Interviewer: The target is a bacterial protein, or one domain of it, with weak similarity to a toxin: MEFNWSDDKNNLLLELRNVCFEDVVTSISNGKLLNIEKNPSKNFDNQYCLVVEISHYVYVVPFIKDKDLFFLKTIFPSRKQTKKYLGG

The starting antibody Fv, numbered sequentially along its heavy chain (HC) and light chain (LC), is: VH: EVQLVESGGGLVQPGRSLRLSCTASGFKSNEGLMSWVRQAPGKGLEWVAEIRKPGGEIHTEYAESVKGRFTISRDDSKSIVYLQMNSLRTEDTALYYCTRKWEGESPDDGNSSVLVSVWGKGTTVTVSS VL: DIQMTQSPSSVSASVGDRVTITCRASQSVDRYFNWYQQKPGKAPKLLIYAASVLASGVPSRFSGSGSGTDFTLTISSLQPEDFASYFCQQKYSYPRTFGGGTKVEME

Designer: All structures and binding changes here come from a model's prediction of each variant's interface, not from measurement.

Interviewer: What does the first trial, HC G56A, do?

Designer: The glycine has no consistent contact with the target, and predicted binding stays about the same. Alanine finds no partner either, so the starting design remains the incumbent.

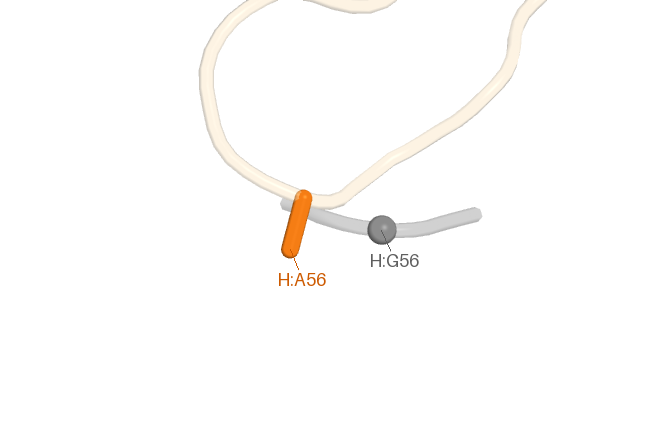
HC G56A, with no target residue close enough to draw; close-ups show old side chains in gray, new ones in orange and target residues in blue. In every panel, a dashed line is a polar contact in that particular model; only those that persist from model to model count as bonds in the text.

Interviewer: And HC L115K?

Designer: This CDR-H3 leucine rests against target L12, E15 and L16. Predicted binding is far weaker, and the model cannot place the antibody reliably. A charge probably suits this leucine-rich helix surface poorly.

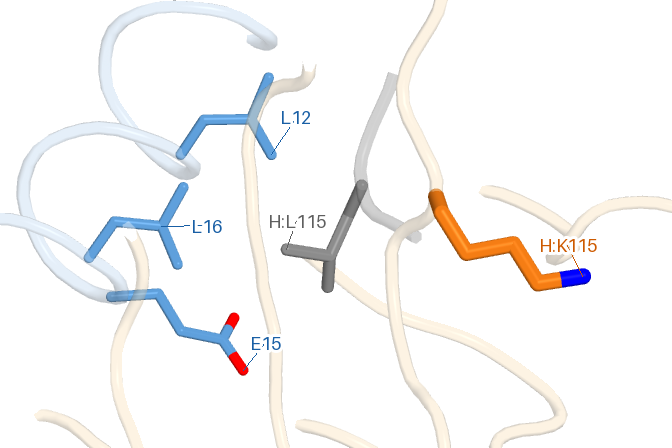
HC L115K, overlaid on the earlier pose beside target L12, E15 and L16.

Interviewer: What about LC Y94F?

Designer: The CDR-L3 tyrosine only grazes target N18. Predicted binding is stronger, making this the incumbent. Phenylalanine has no lasting contact itself, but HC E57 now meets target S78, and HC I58 gains a backbone hydrogen bond to target R79. How removing a hydroxyl would cause this is unclear.

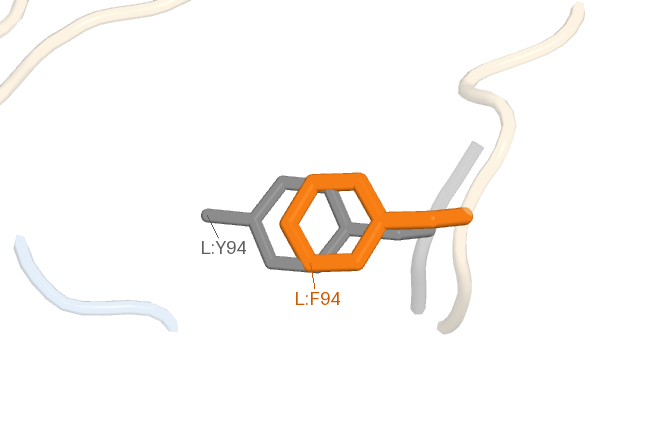
LC Y94F, with no target residue close enough to draw.

Interviewer: How does LC R31N fare?

Designer: The CDR-L1 arginine hydrogen-bonds to target N11 and lies against L14. The edit leaves predicted binding much weaker. Asparagine hardly reaches either, probably being too short. LC Y32 also loses contacts with target N18 and D23, and HC I58 its bond to target R79.

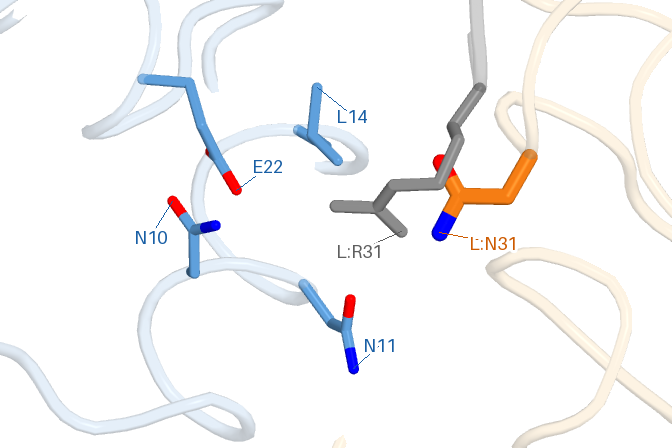
LC R31N with target N10, N11, L14 and E22.

Interviewer: What happens with HC L115F?

Designer: This again replaces the leucine on target L12, E15 and L16. Predicted binding is far weaker, with no dependable pose. Phenylalanine is hydrophobic too, so size and shape seem to matter here.

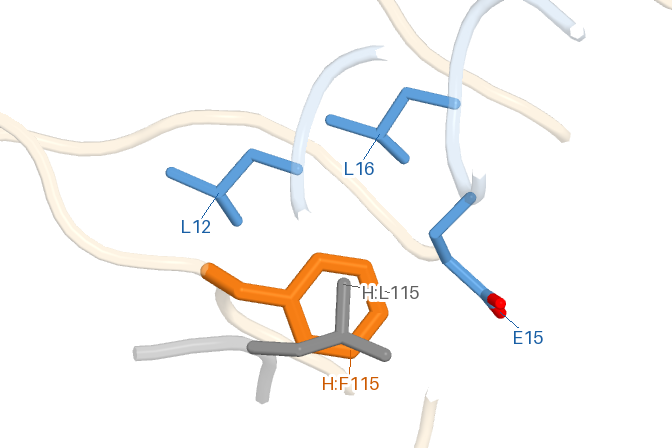
HC L115F with target L12, E15 and L16.

Interviewer: And HC S113Y?

Designer: The CDR-H3 serine just brushes target D8 and L12. With tyrosine, predicted binding is weaker. The ring lies against target D8, K9 and L12, but LC R96 loses its hydrogen bond to target N18. Added bulk may shift the fit elsewhere.

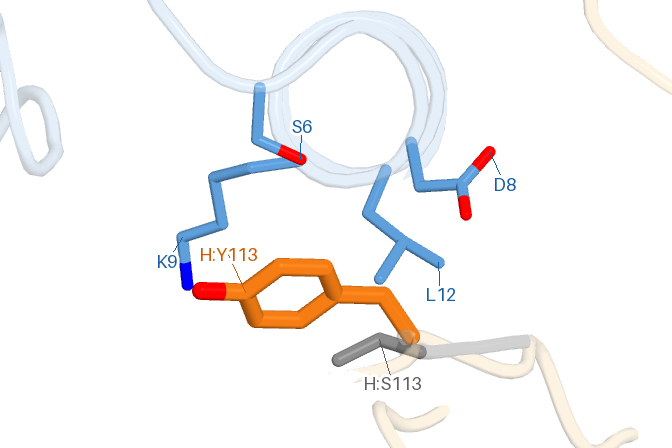
HC S113Y with target S6, D8, K9 and L12.

Interviewer: What comes of HC E57D + LC N34H?

Designer: The CDR-H2 glutamate touches target S78 and R79 and bonds to the R79 backbone, while the CDR-L1 asparagine hydrogen-bonds to target E15. The pair gives far weaker predicted binding. Histidine keeps that E15 bond and aspartate forms a salt bridge with R79, but HC D57 and HC I58 lack the earlier backbone bonds, and HC H59 leaves target P77. The shorter acid may displace the loop, though neither edit is isolated.

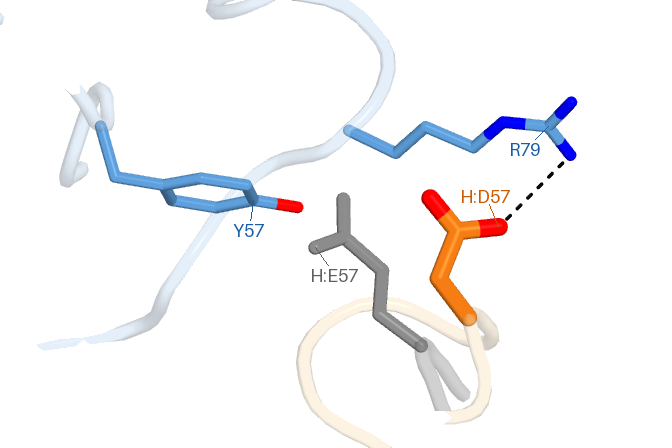
HC E57D with target Y57 and R79.

Interviewer: And HC E103V + HC S112I?

Designer: In CDR-H3, the glutamate forms a salt bridge with target K9 and touches L12, while the serine skims target D8. Predicted binding is essentially unchanged, so the incumbent stays. Valine keeps the L12 contact without the bridge, and isoleucine has no regular partner. The bridge appears dispensable here, or its loss is offset.

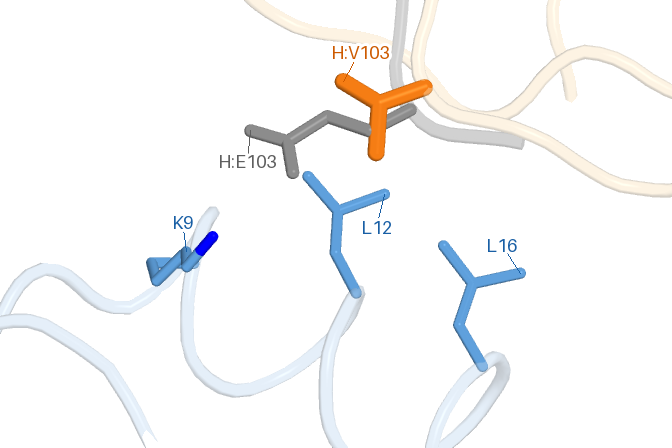
HC E103V with target K9, L12 and L16.

Interviewer: How about LC Y49A + LC V53Y?

Designer: The framework tyrosine sits against target N11 and E15, the CDR-L2 valine against N11. Predicted binding comes out much weaker. Alanine retains only E15, while the new tyrosine covers target D8, N11 and L12. HC E103 gains a salt bridge with target R17, but HC P54 and HC E57 lose contacts. Relocating the ring may tilt the antibody.

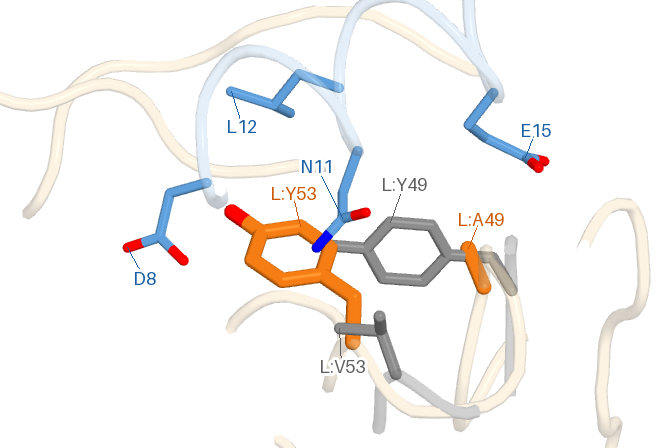
LC Y49A + LC V53Y with target D8, N11, L12 and E15.

Interviewer: What does HC L115I + LC N34M do?

Designer: The leucine contacts target L12, E15 and L16, and the asparagine bonds to E15. Predicted binding is far weaker, and no reliable pose emerges. Altered branching, the loss of a polar partner for E15, or both could be responsible.

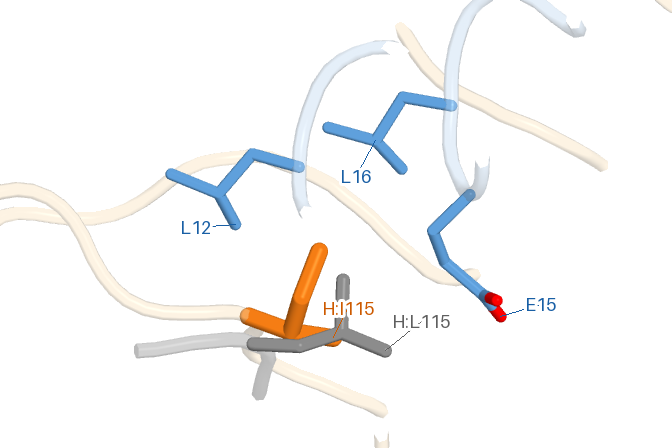
HC L115I with target L12, E15 and L16.

Interviewer: And HC R52Q?

Designer: This CDR-H2 arginine makes only glancing contact with target L16, R17 and N18. Glutamine gives stronger predicted binding and joins the incumbent. It hydrogen-bonds to the L16 backbone, and dropping a positive charge near R17 may also help.

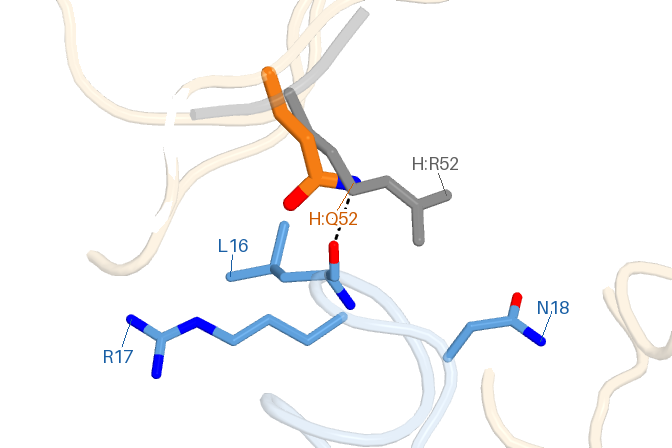
HC R52Q with target L16, R17 and N18.

Interviewer: What about HC E103Y + LC Y49L?

Designer: The glutamate engages target K9 and L12, the tyrosine target N11 and E15. Together the edits make predicted binding far weaker. The pose is too uncertain to show why, or which edit matters more.

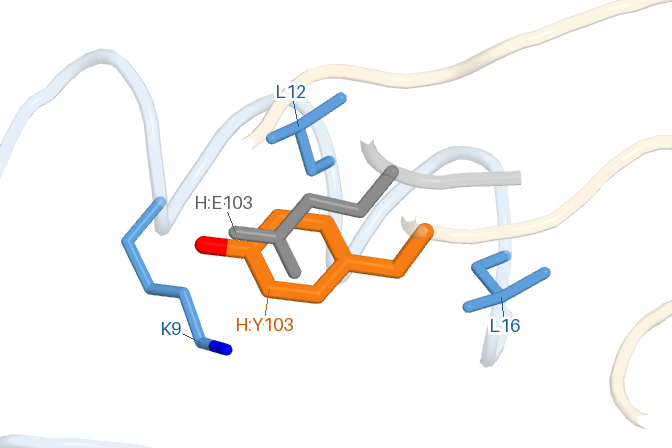
HC E103Y with target K9, L12 and L16.

Interviewer: How does HC P54V + LC D30E fare?

Designer: The CDR-H2 proline rests on target P77, and the CDR-L1 aspartate has no stable contact. Predicted binding is stronger, so both edits carry forward. Valine reaches target R17, F76 and P77, while glutamate sits near the like-charged target D23. Broader packing plausibly outweighs some repulsion, but the two effects are not separated.

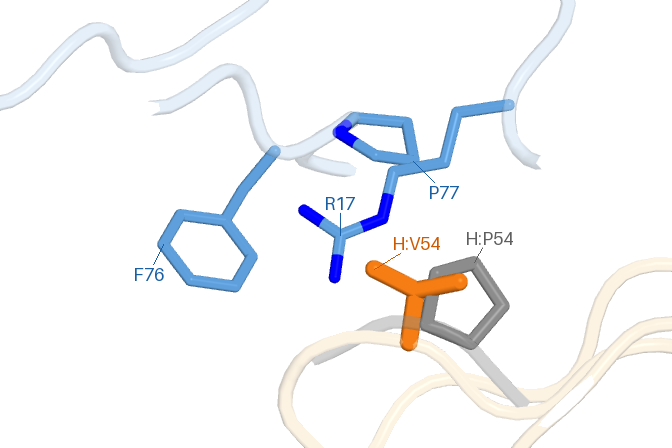
HC P54V with target R17, F76 and P77.

Interviewer: And HC E103M?

Designer: The glutamate still pairs with target K9 and touches L12. Methionine yields weaker predicted binding, keeping only the L12 contact. The lost salt bridge may contribute, but it cannot be the whole explanation, since the earlier valine variant loses it without a net cost.

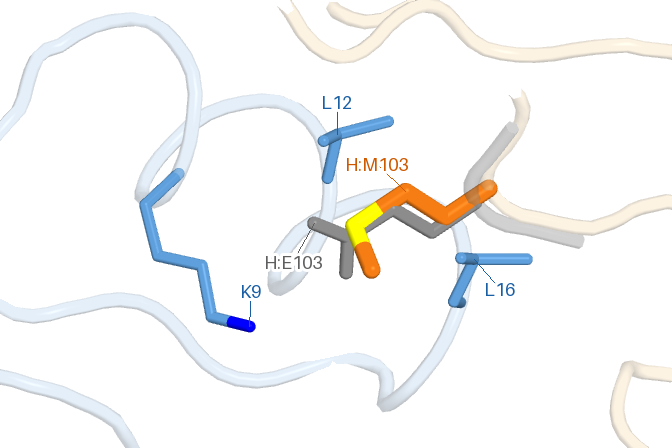
HC E103M with target K9, L12 and L16.

Interviewer: What happens with HC E57D + HC W102V?

Designer: The glutamate holds target S78 and R79, and the CDR-H3 tryptophan grazes target L16. Predicted binding is weaker. Valine likewise grazes L16, while aspartate scarcely reaches R79. HC I58 loses its backbone bond to R79, though LC K91 gains a hydrogen bond to target N18. The shorter acid is again a suspect, without being isolated.

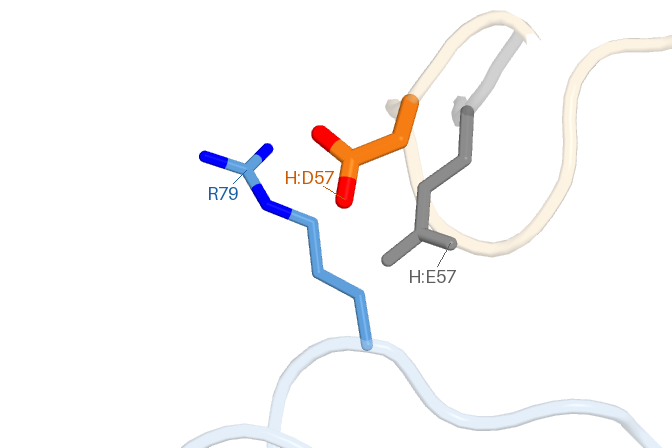
HC E57D with target R79.

Interviewer: And LC Y32R?

Designer: This CDR-L1 tyrosine lies across target L14, N18 and V19, hydrogen-bonding to D23 and the C20 backbone. Arginine makes predicted binding weaker. It keeps L14, bonds to the N18 backbone and forms a salt bridge with D23, which LC E30 no longer approaches. LC K91 trades its backbone bond to target N18 for a salt bridge with E15. The new charge pairs apparently cannot replace the tyrosine's fit.

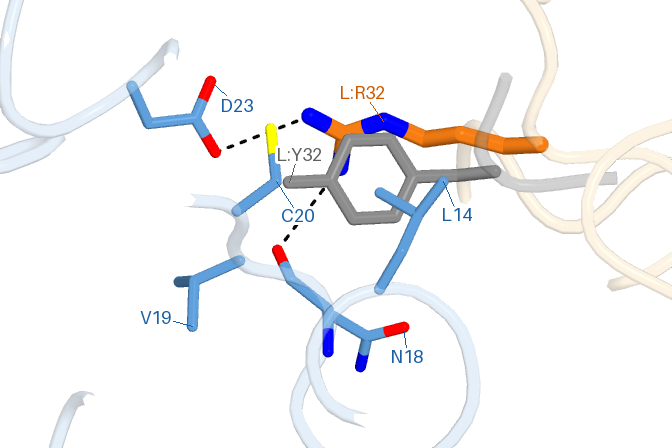
LC Y32R with target L14, N18, V19, C20 and D23.

Interviewer: What does HC G55R do?

Designer: The CDR-H2 glycine lightly touches target F76. Predicted binding holds about level, and the incumbent stands. Arginine lies against F76 and LC K91 gains a salt bridge with target E15; the contacts do not explain why this brings no benefit.

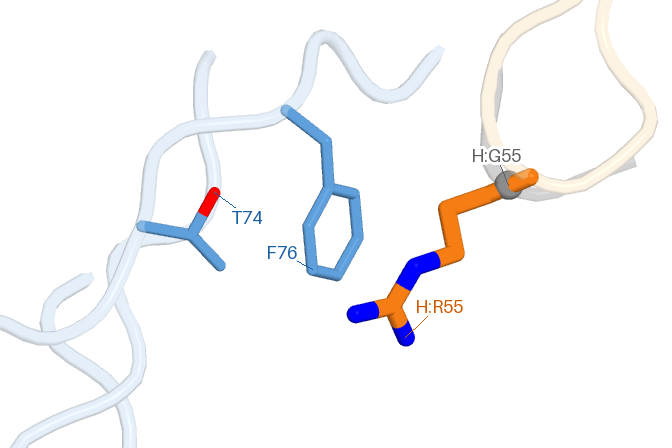
HC G55R with target T74 and F76.

Interviewer: And LC Y32F?

Designer: The tyrosine covers target L14, N18 and V19 and bonds to C20 and D23. Without its hydroxyl, predicted binding is weaker. Phenylalanine preserves the packing but neither hydrogen bond, suggesting those bonds matter.

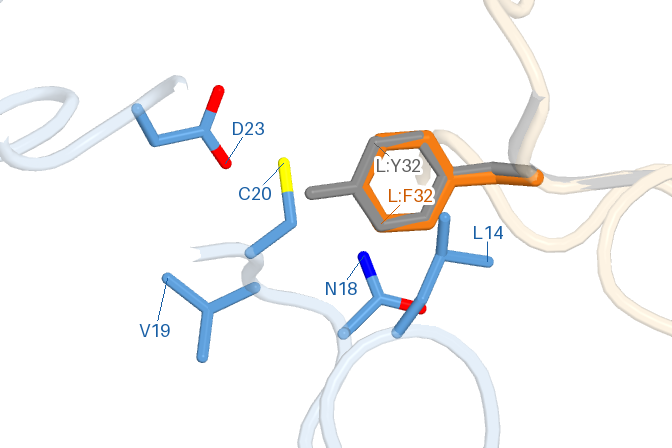
LC Y32F with target L14, N18, V19, C20 and D23.

Interviewer: Which design is best overall?

Designer: The one carrying HC R52Q + HC P54V + LC D30E + LC Y94F, whose predicted binding is far stronger than the starting design's: VH: EVQLVESGGGLVQPGRSLRLSCTASGFKSNEGLMSWVRQAPGKGLEWVAEIQKVGGEIHTEYAESVKGRFTISRDDSKSIVYLQMNSLRTEDTALYYCTRKWEGESPDDGNSSVLVSVWGKGTTVTVSS VL: DIQMTQSPSSVSASVGDRVTITCRASQSVERYFNWYQQKPGKAPKLLIYAASVLASGVPSRFSGSGSGTDFTLTISSLQPEDFASYFCQQKYSFPRTFGGGTKVEME

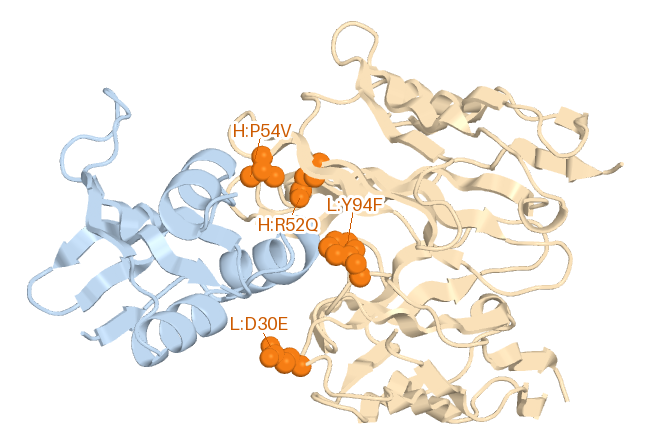
The final complex, with the target pale blue, the binder pale orange and the changed side chains as orange spheres.

Interviewer: What does this target want from a binder?

Designer: Along the target helix from K9 to R17, the predictions favor leucine at HC 115, with HC K101 and LC N34 as polar partners for target E15. They also favor the long LC R31 against target N11 and L14. Glutamate suits HC 103, though its salt bridge is not always needed, and LC Y49 seems worth keeping, judging only from paired edits.

Around target N18 to D23, they favor tyrosine at LC 32, hydroxyl included, with LC K91, LC Y92 and LC R96 bonding to N18. In CDR-H2, they favor neutral glutamine at HC 52 for the target L16 backbone. Paired edits also point to valine at HC 54 against target F76 and P77, and to glutamate at HC 57, which joins HC I58 in holding target R79. Phenylalanine is preferred over tyrosine at LC 94, for no clear reason.

The predictions argue against lysine or phenylalanine at HC 115, tyrosine at HC 113, and shortening side chains that already reach a hydrogen-bond partner. Extra packing or a new salt bridge is often a poor trade when established contacts are lost.